Q: The target is a metal-binding protein from Actinomycetota, possibly a single domain of it.

Target sequence: MFIDLNDLALRGGERHQRVYSLDVAPVVLGGAGYQVLVPDGVKVAVNRVAGGFLLDVSLDARVYGPCARCLQEAVLEVHAEQQEFAATAKGGWEGTELSEFIEELVADISAITREALVLALPAQIVCAPECKGLCPRCGHDLNVGCCACGPEGIDERWGVLKDLRLGDDVAP

Starting minibinder: NNNDEELQIPVLFRIERLEKRAEHIYKQLINAKSKEEKEELIEELKEIIKKLDKIESYSGLSDIIKSYIEFVKDSVKRRIQ

Predicted structure:
């Protein structure tokens, strides 16, 4: 989705603000794909300033996909904001790259929105902060109980240690 | 002439966003699994340095902005190793 800033017909100091309904493509974190929902749309505010236009893009998103630790469904609510500047030809910034998303005063709102969201995301999305994840050896969900693999870093071939631990549990 | 203080605010926005982008790329780099993924992320960090070099070449930048660009560039270069 694109906005032509000249079509807004803003005079110096004027502001245009609108909420746009747009779809955000899935984002990839750590090789996993996450779906994005923006239920309240994307707020775009454009201010005519000295030398150009200042764009403020903001959104609240729900991001859905696999928990990075246990692979069950995770949902993250995130707020994202980003500012971009578009210089007019008479603003004195000719040949300067001030925004990758604005070309000849045409702003790619979808691209700005996607970057704002990506930069607001954590490195990993988890189902809960206390998620214990999966056993790296057997894949058991540690949130629902202990696995039979024994202490971290010990091979199950060590039967003595396995027997001591299993002495407290019924055999799996 | 781009020497007016008000006109340097857009350059600050660009530098700060490039710094934030580099930080995000680095977080992905330390979690990367494949050599191919790591190489792509390193190239993205190198592209950020090139963009900062270009901004640094603008005439009329304040000494504070130039120092900030150099600080960000050094931070990114250390992460590439």
């Amino acid at each position: 989705m694109f906005i032509d800033l000249n079509d807004l017909a803003l005079r110096g100091g004027e502001r245009h603000q609108r909420v746009y309904s747009l779809d955000v493509a899935p984002v990839v974190l750590g090789g996993a794909g996450y779906q994005v929902l923006v239920p309240d749309g994307v707020k775009v505010a454009v201010n005519r300033v000295a030398g150009g236009f200042l764009l403020d893009v903001s959104l609240d998103a729900r991001v859905y996909g696999p928990c990075a630790r246990c692979l069950q469904e995770a949902v993250l609510e995130v707020h994202a904001e980003q500012q971009e500047f578009a210089a007019t030809a008479k603003g004195g910034w000719e040949g300067t790259e001030l925004s990758e998303f604005i070309e000849e005063l045409v702003a790619d709102i979808s691209a700005i929105t996607r970057e704002a969201l990506v930069l607001a995301l954590p490195a990993q999305i988890v189902c809960a902060p206390e998620c214990k994840g999966l056993c790296p050896r057997c894949g058991h969900d540690l949130n629902v109980g202990c696995c039979a693999c024994g202490p971290e870093g010990i091979d199950e071939r060590w039967g003595v240690l396995k027997d001591l631990r299993l002495g407290d549990d019924v055999a799996p | 002439n781009n020497n007016d203080e008000e006109l340097q605010i857009p350059v600050l926005f660009r530098i700060e966003r490039l710094e934030k982008r580099a930080e995000h790329i680095y977080k992905q780099l330390i979690n990367a699994k494949s050599k191919e993924e790591k190489e792509e992320l390193i190239e993205e960090l190198k592209e950020i340095i090139k963009k900062l070099d270009k901004i640094e070449s603008y005439s009329g930048l304040s000494d504070i902005i130039k120092s900030y660009i150099e600080f960000v560039k050094d931070s990114v270069k250390r992460r590439i190793q």

A: All structures and outcomes here are computed predictions, not experimental measurements.

Q: What happens with asparagine in place of the binder's Phe13 and arginine in place of its Lys51?

A: Phe13, on the first helix, touches target Leu54; Lys51, on the second, pairs with target Glu100. The variant ranks about the same, so the start remains the working design. Asn13 hydrogen-bonds to target Gln83 and Arg51 keeps the salt bridge, apparently an even trade.

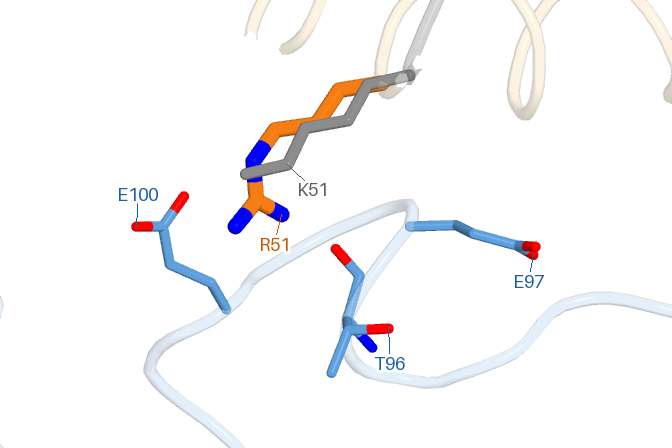
Arginine (orange) in place of binder Lys51 (gray), with target Thr96, Glu97 and Glu100 (blue). Dashes in these pictures mark polar contacts in a single prediction; the text goes by what most predictions agree on, which may be fewer bonds.

Q: And isoleucine in place of Leu7, with alanine in place of Arg17?

A: Leu7 touches target Trp93, while Arg17 meets target Gln82 and pairs with Glu84 and Glu115. The predicted loss is large, and the binder cannot be placed reliably. Alanine's inability to make polar contacts may contribute.

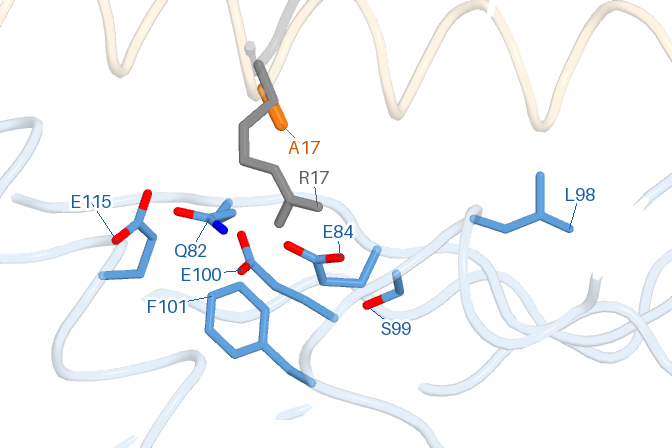
Alanine in place of Arg17, near target Gln82, Glu84 and Glu115.

Q: What about asparagine in place of Arg17 and aspartate in place of His24?

A: Arg17 holds those salt bridges, and His24 rests against target Val118 and Leu119. This ranks worse, with no dependable binding geometry. A carboxylate probably suits that hydrophobic patch poorly.

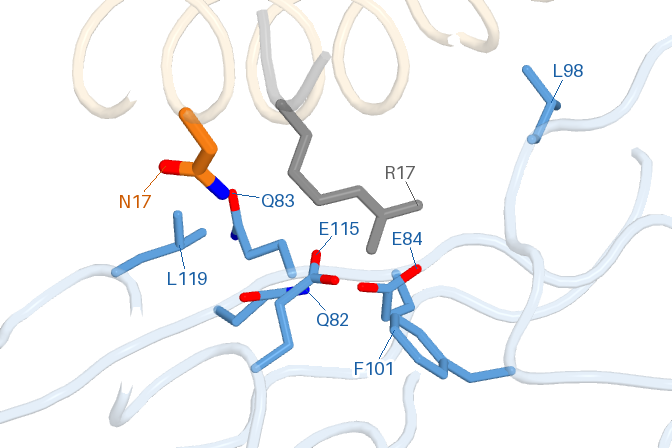
Asparagine in place of Arg17, near target Gln83, Glu84 and Glu115.

Q: Valine in place of Pro10 and glutamate in place of Arg21?

A: Pro10 contacts target Phe85 and Leu98; Arg21 bridges target Glu100 and Glu115. The variant is expected to be a much weaker binder. Its placement is uncertain, but Glu21 would plausibly repel both glutamates.

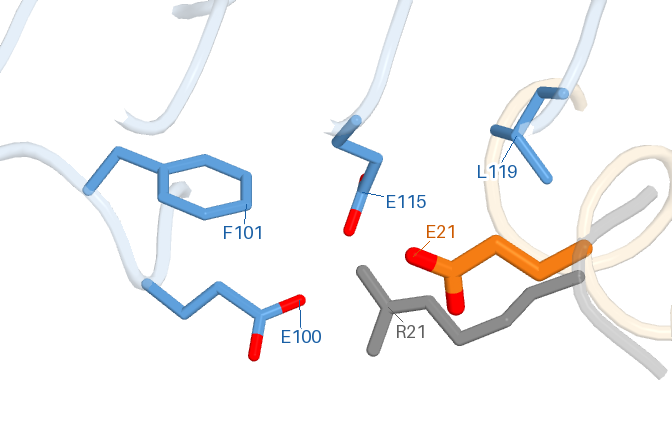
Glutamate in place of Arg21, near target Glu100 and Glu115.

Q: Lysine in place of Arg14, isoleucine in place of His24 and serine in place of Lys54?

A: Arg14 pairs with target Glu97 and Glu100, His24 covers the hydrophobic patch, and Lys54 has no consistent partner. Together the substitutions are predicted to destabilize the complex. No trustworthy structure emerges to explain why.

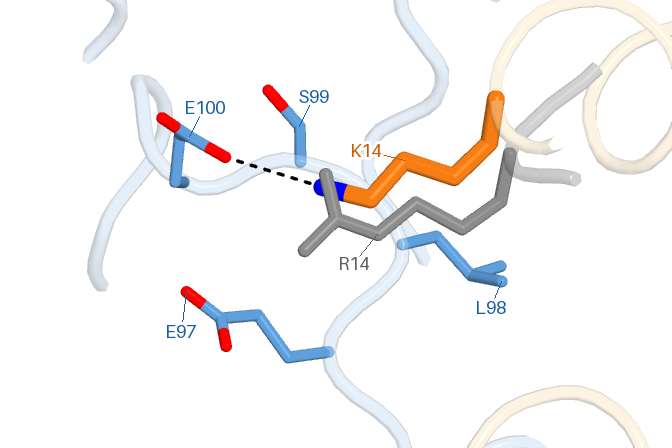
Lysine in place of Arg14, near target Glu97 and Glu100.

Q: How about threonine in place of Phe13 and asparagine in place of Arg17?

A: Phe13 touches target Leu54, and Arg17 bridges target Glu84 and Glu115. This ranks better and becomes the working design. Thr13 lies against target Gln83, while Asn17 hydrogen-bonds to that residue's backbone and to Glu84. Short polar side chains seem to suit this strand, suggesting that Asp24 hurt the earlier Asn17 variant.

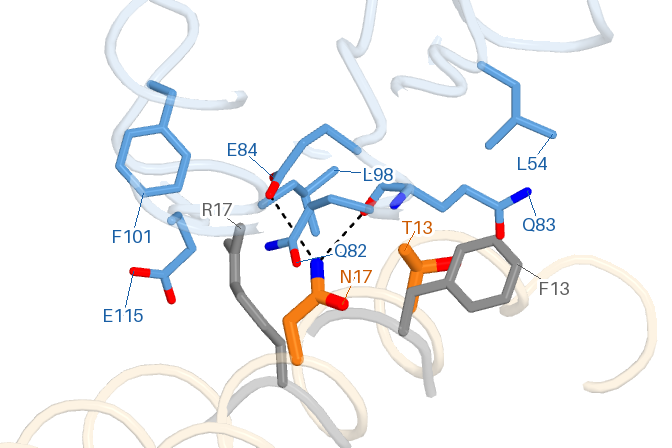
Threonine in place of Phe13 and asparagine in place of Arg17, near target Gln83 and Glu84.

Q: Asparagine in place of Gln8, methionine in place of Arg14 and glutamate in place of Lys33?

A: Gln8 grazes target Trp93, Arg14 engages target Glu97, Leu98 and Glu100, and Lys33, in a loop, lacks a lasting contact. This ranks far worse and leaves the binder's position unresolved. Losing Arg14's charge is a likely cause.

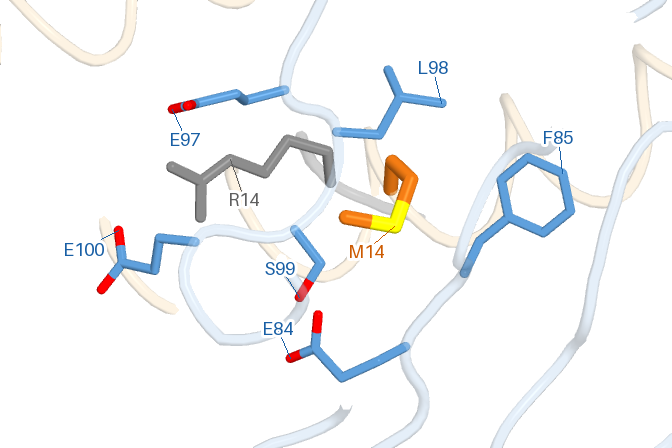
Methionine in place of Arg14, near target Glu97, Leu98 and Glu100.

Q: Phenylalanine in place of both Arg21 and Tyr58?

A: Arg21 pairs with target Glu100 and Glu115; the binder's loop residue Tyr58 touches target Trp93 and hydrogen-bonds to Gly92's backbone. A large loss is predicted. The new contacts are uncertain, but phenylalanine can supply neither polar interaction.

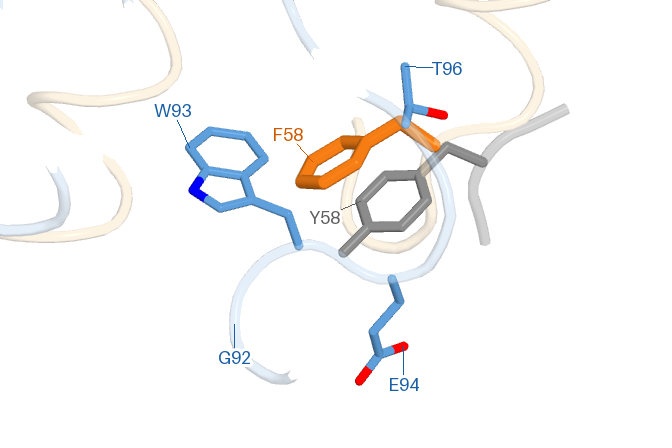
Phenylalanine in place of Tyr58, near target Gly92 and Trp93.

Q: Phenylalanine in place of His24 and isoleucine in place of Asn31?

A: His24 touches target Val118 and Leu119, hydrogen-bonding to the former's backbone; Asn31 meets target Gln124. This is expected to be a much stronger binder, and both substitutions carry forward. Phe24 gives up the hydrogen bond but adds target Leu29, and Ile31 adds target Ala123. Broader hydrophobic contact probably helps, though neither substitution is isolated.

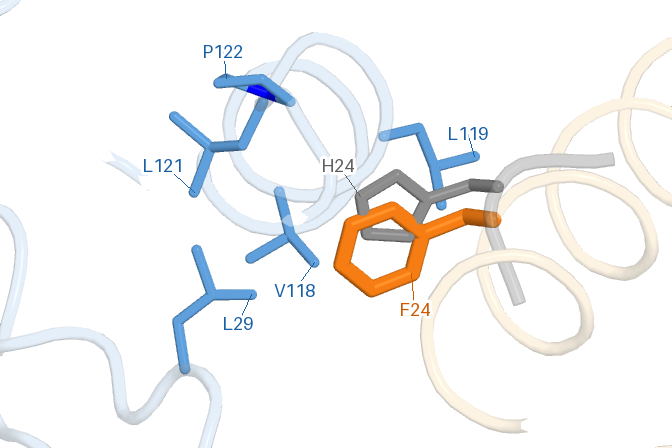
Phenylalanine in place of His24, near target Leu29, Val118 and Leu119.

Q: What of valine in place of Phe24 and phenylalanine in place of Tyr58?

A: Phe24 spans target Leu29, Val118 and Leu119, while Tyr58 now touches target Thr96. The variant ranks far worse. Phe58 meets target Trp93 and Glu97, but Val24 keeps only Leu119, seemingly too short to cover the patch.

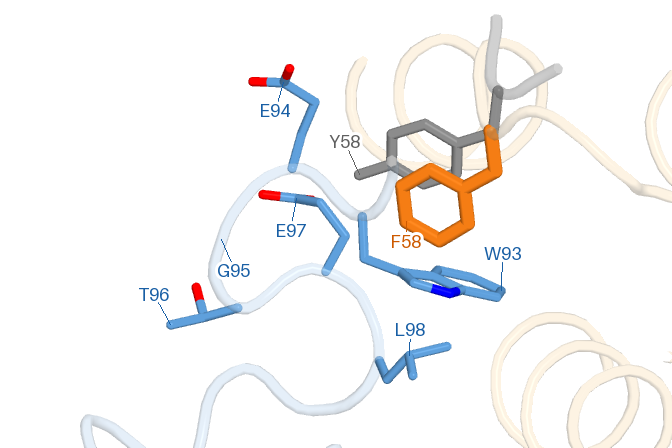
Phenylalanine in place of Tyr58, near target Trp93, Thr96 and Glu97.

Q: Histidine in place of Thr13 and phenylalanine in place of Lys20?

A: Thr13 sits against target Gln83 and Glu84, and Lys20 against target Leu119. The pair is predicted to destabilize the complex greatly. His13 hydrogen-bonds to Gln83 and Phe20 touches Leu119, but binder Asn17 loses its bond to Glu84 and binder Phe24 loses Leu119. The rings may displace their neighbours.

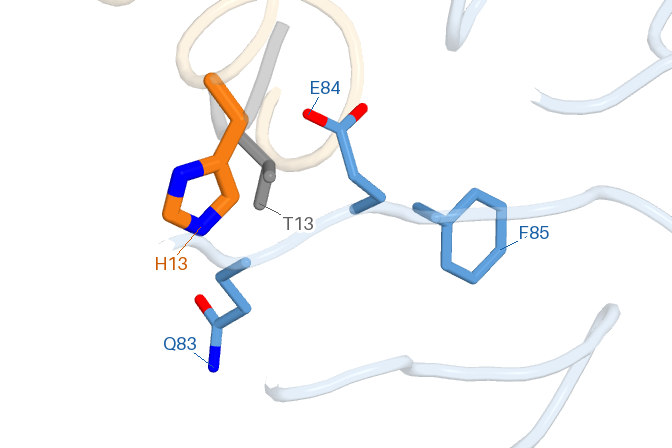
Histidine in place of Thr13, near target Gln83, Glu84 and Phe85.

Q: Glutamate in place of Asn3, with alanine in place of both Glu6 and Pro10?

A: Only Pro10 has steady partners: target Phe85, Trp93 and Leu98. A predicted gain makes this the working design. Glu3 reaches target Ala89, Ala6 meets target Gly51 and Phe85, and Ala10 keeps Phe85 and Trp93. Small, helix-favoring alanines may let the helix settle closer, since binder Leu7 and Ile9 also gain contacts.

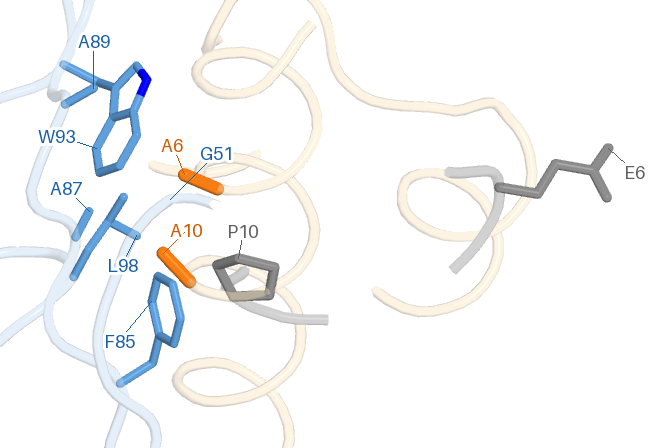
Alanine in place of Glu6 and Pro10, near target Gly51, Phe85 and Trp93.

Q: Tyrosine in place of both Ala6 and Lys54, with isoleucine in place of Ala10?

A: Both alanines adjoin target Phe85, and Lys54 touches target Glu97. This ranks far worse. Tyr6 shifts to target Ala50, Ile10 trades target Trp93 for Leu98, and Tyr54 finds no regular partner. Crowding near Phe85 is a plausible reason.

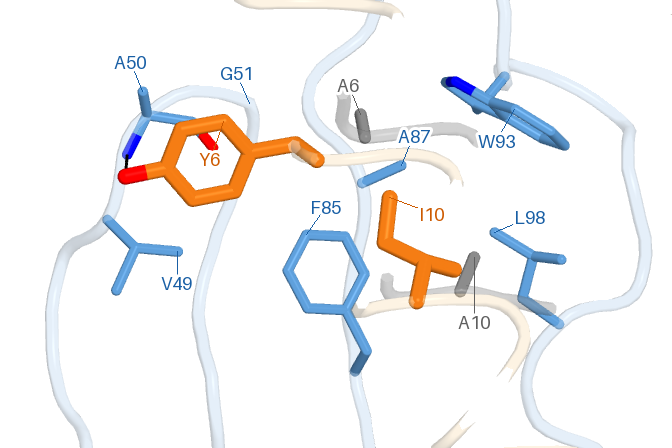
Tyrosine in place of Ala6 and isoleucine in place of Ala10, near target Ala50 and Phe85.

Q: Methionine in place of Ile9 and arginine in place of Lys20?

A: Ile9 touches target Phe85; Lys20 contacts target Leu119 and hydrogen-bonds to Glu81's backbone. The ranking is essentially unchanged, so neither is kept. Similar chemistry probably preserves those contacts, and Arg20's extra hydrogen bond to target Gln82 brings no evident benefit.

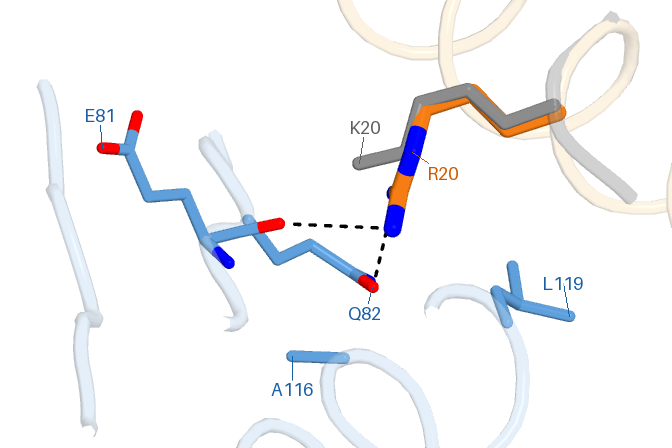
Arginine in place of Lys20, near target Glu81, Gln82 and Leu119.

Q: And leucine in place of both Ala10 and Arg14?

A: Ala10 meets target Phe85 and Trp93; Arg14 bonds to target Glu97's backbone and pairs with Glu100. This is expected to be a far weaker binder. Both leucines touch target Leu98, while binder Val11 and Ile55 lose it. Added bulk and the missing arginine bonds could both matter.

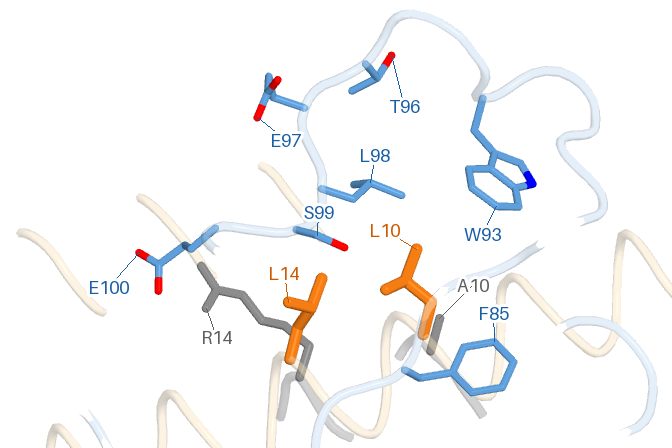
Leucine in place of Ala10 and Arg14, near target Phe85, Leu98 and Glu100.

Q: Lysine in place of both Arg21 and Ile55, with methionine in place of Ile31?

A: Arg21 bridges target Glu100 and Glu115, Ile31 touches target Ala123 and Gln124, and Ile55 touches target Leu98. The predicted loss is large. Lys21 loses Glu100, Met31 loses Ala123, and Lys55 leaves Leu98 to pair with target Glu97. Positive charge alone may not replace arginine's broad, forked tip.

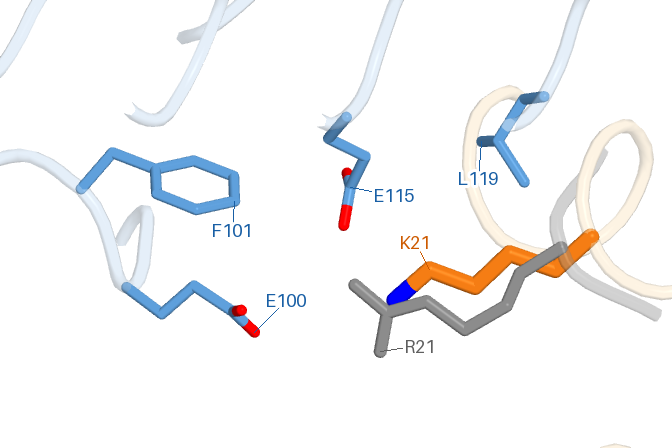
Lysine in place of Arg21, near target Glu100 and Glu115.

Q: Leucine in place of Glu5 and methionine in place of Ile55?

A: Glu5 only brushes target Ala50, and Ile55 rests on target Leu98. The variant ranks about level, and the working design stands. Both new residues keep those contacts, suggesting that position 5 is peripheral and 55 accepts another hydrophobic side chain.

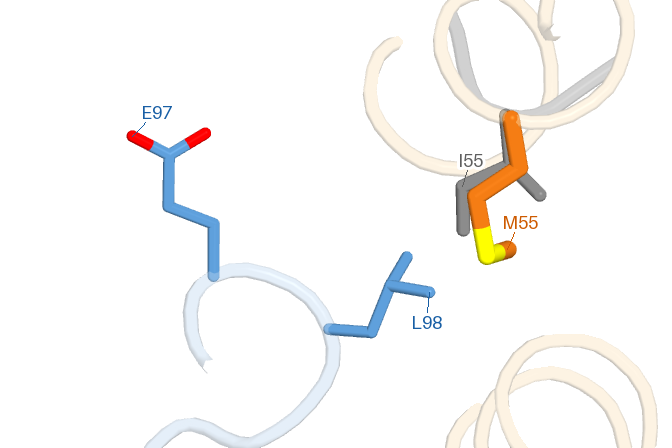
Methionine in place of Ile55, near target Glu97 and Leu98.

Q: Tryptophan in place of Thr13 and phenylalanine in place of Lys27?

A: Thr13 lies along target Gln83, Glu84 and Phe85; Lys27 scarcely reaches target Ala123. This ranks far worse. Phe27 settles on Ala123 and Trp13 reaches target Leu54 but loses Glu84, while binder Ala6, Ile9 and Val11 shed contacts. The large ring may push the helix out of position.

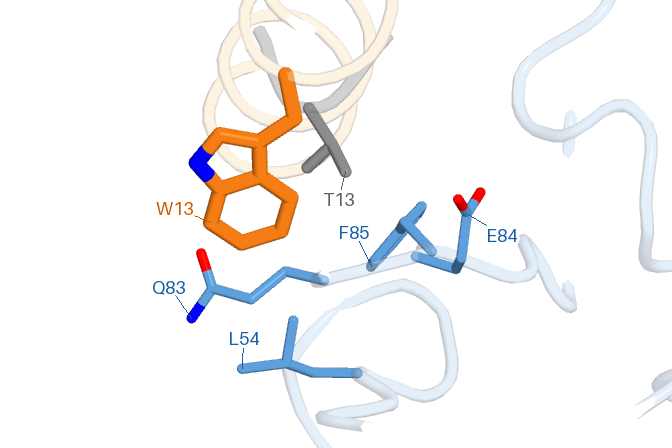
Tryptophan in place of Thr13, near target Leu54, Gln83 and Phe85.

Q: Which design ranks best overall?

A: The one carrying Glu3, Ala6, Ala10, Thr13, Asn17, Phe24 and Ile31, which ranks far better than the start: NNEDEALQIAVLTRIENLEKRAEFIYKQLIIAKSKEEKEELIEELKEIIKKLDKIESYSGLSDIIKSYIEFVKDSVKRRIQ

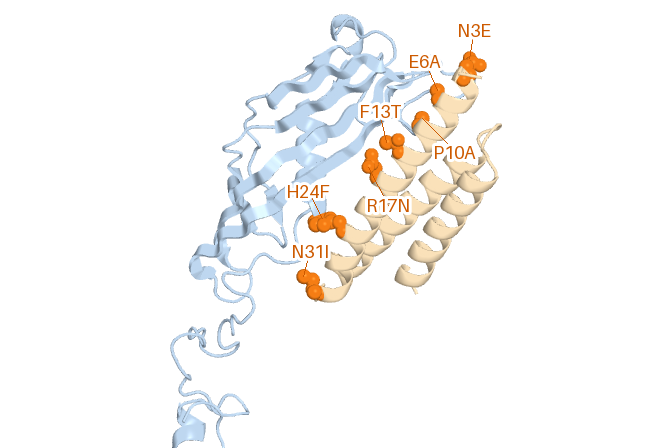
The final complex, with the target pale blue, the binder pale orange and substituted side chains as orange spheres.

Q: What does this target want from a binder?

A: Because substitutions come in groups, individual preferences are inferred. The predictions favor an interface carried mainly by the binder's first helix. Small residues at 6 and 10 fit against target Phe85, and compact polar ones at 13 and 17 follow the strand at target Gln83 and Glu84. Arginines at 14 and 21 complement target Glu97, Glu100 and Glu115. Phenylalanine at 24 covers target Leu29, Val118, Leu119 and Leu121, while isoleucine at 31 meets target Ala123 and Gln124. From the second helix, a hydrophobic residue at 55 suits target Leu98.

The predictions disfavor bulk at binder positions 6, 10 and 13, replacing either Arg14 or Arg21, and a small or acidic side chain at 24.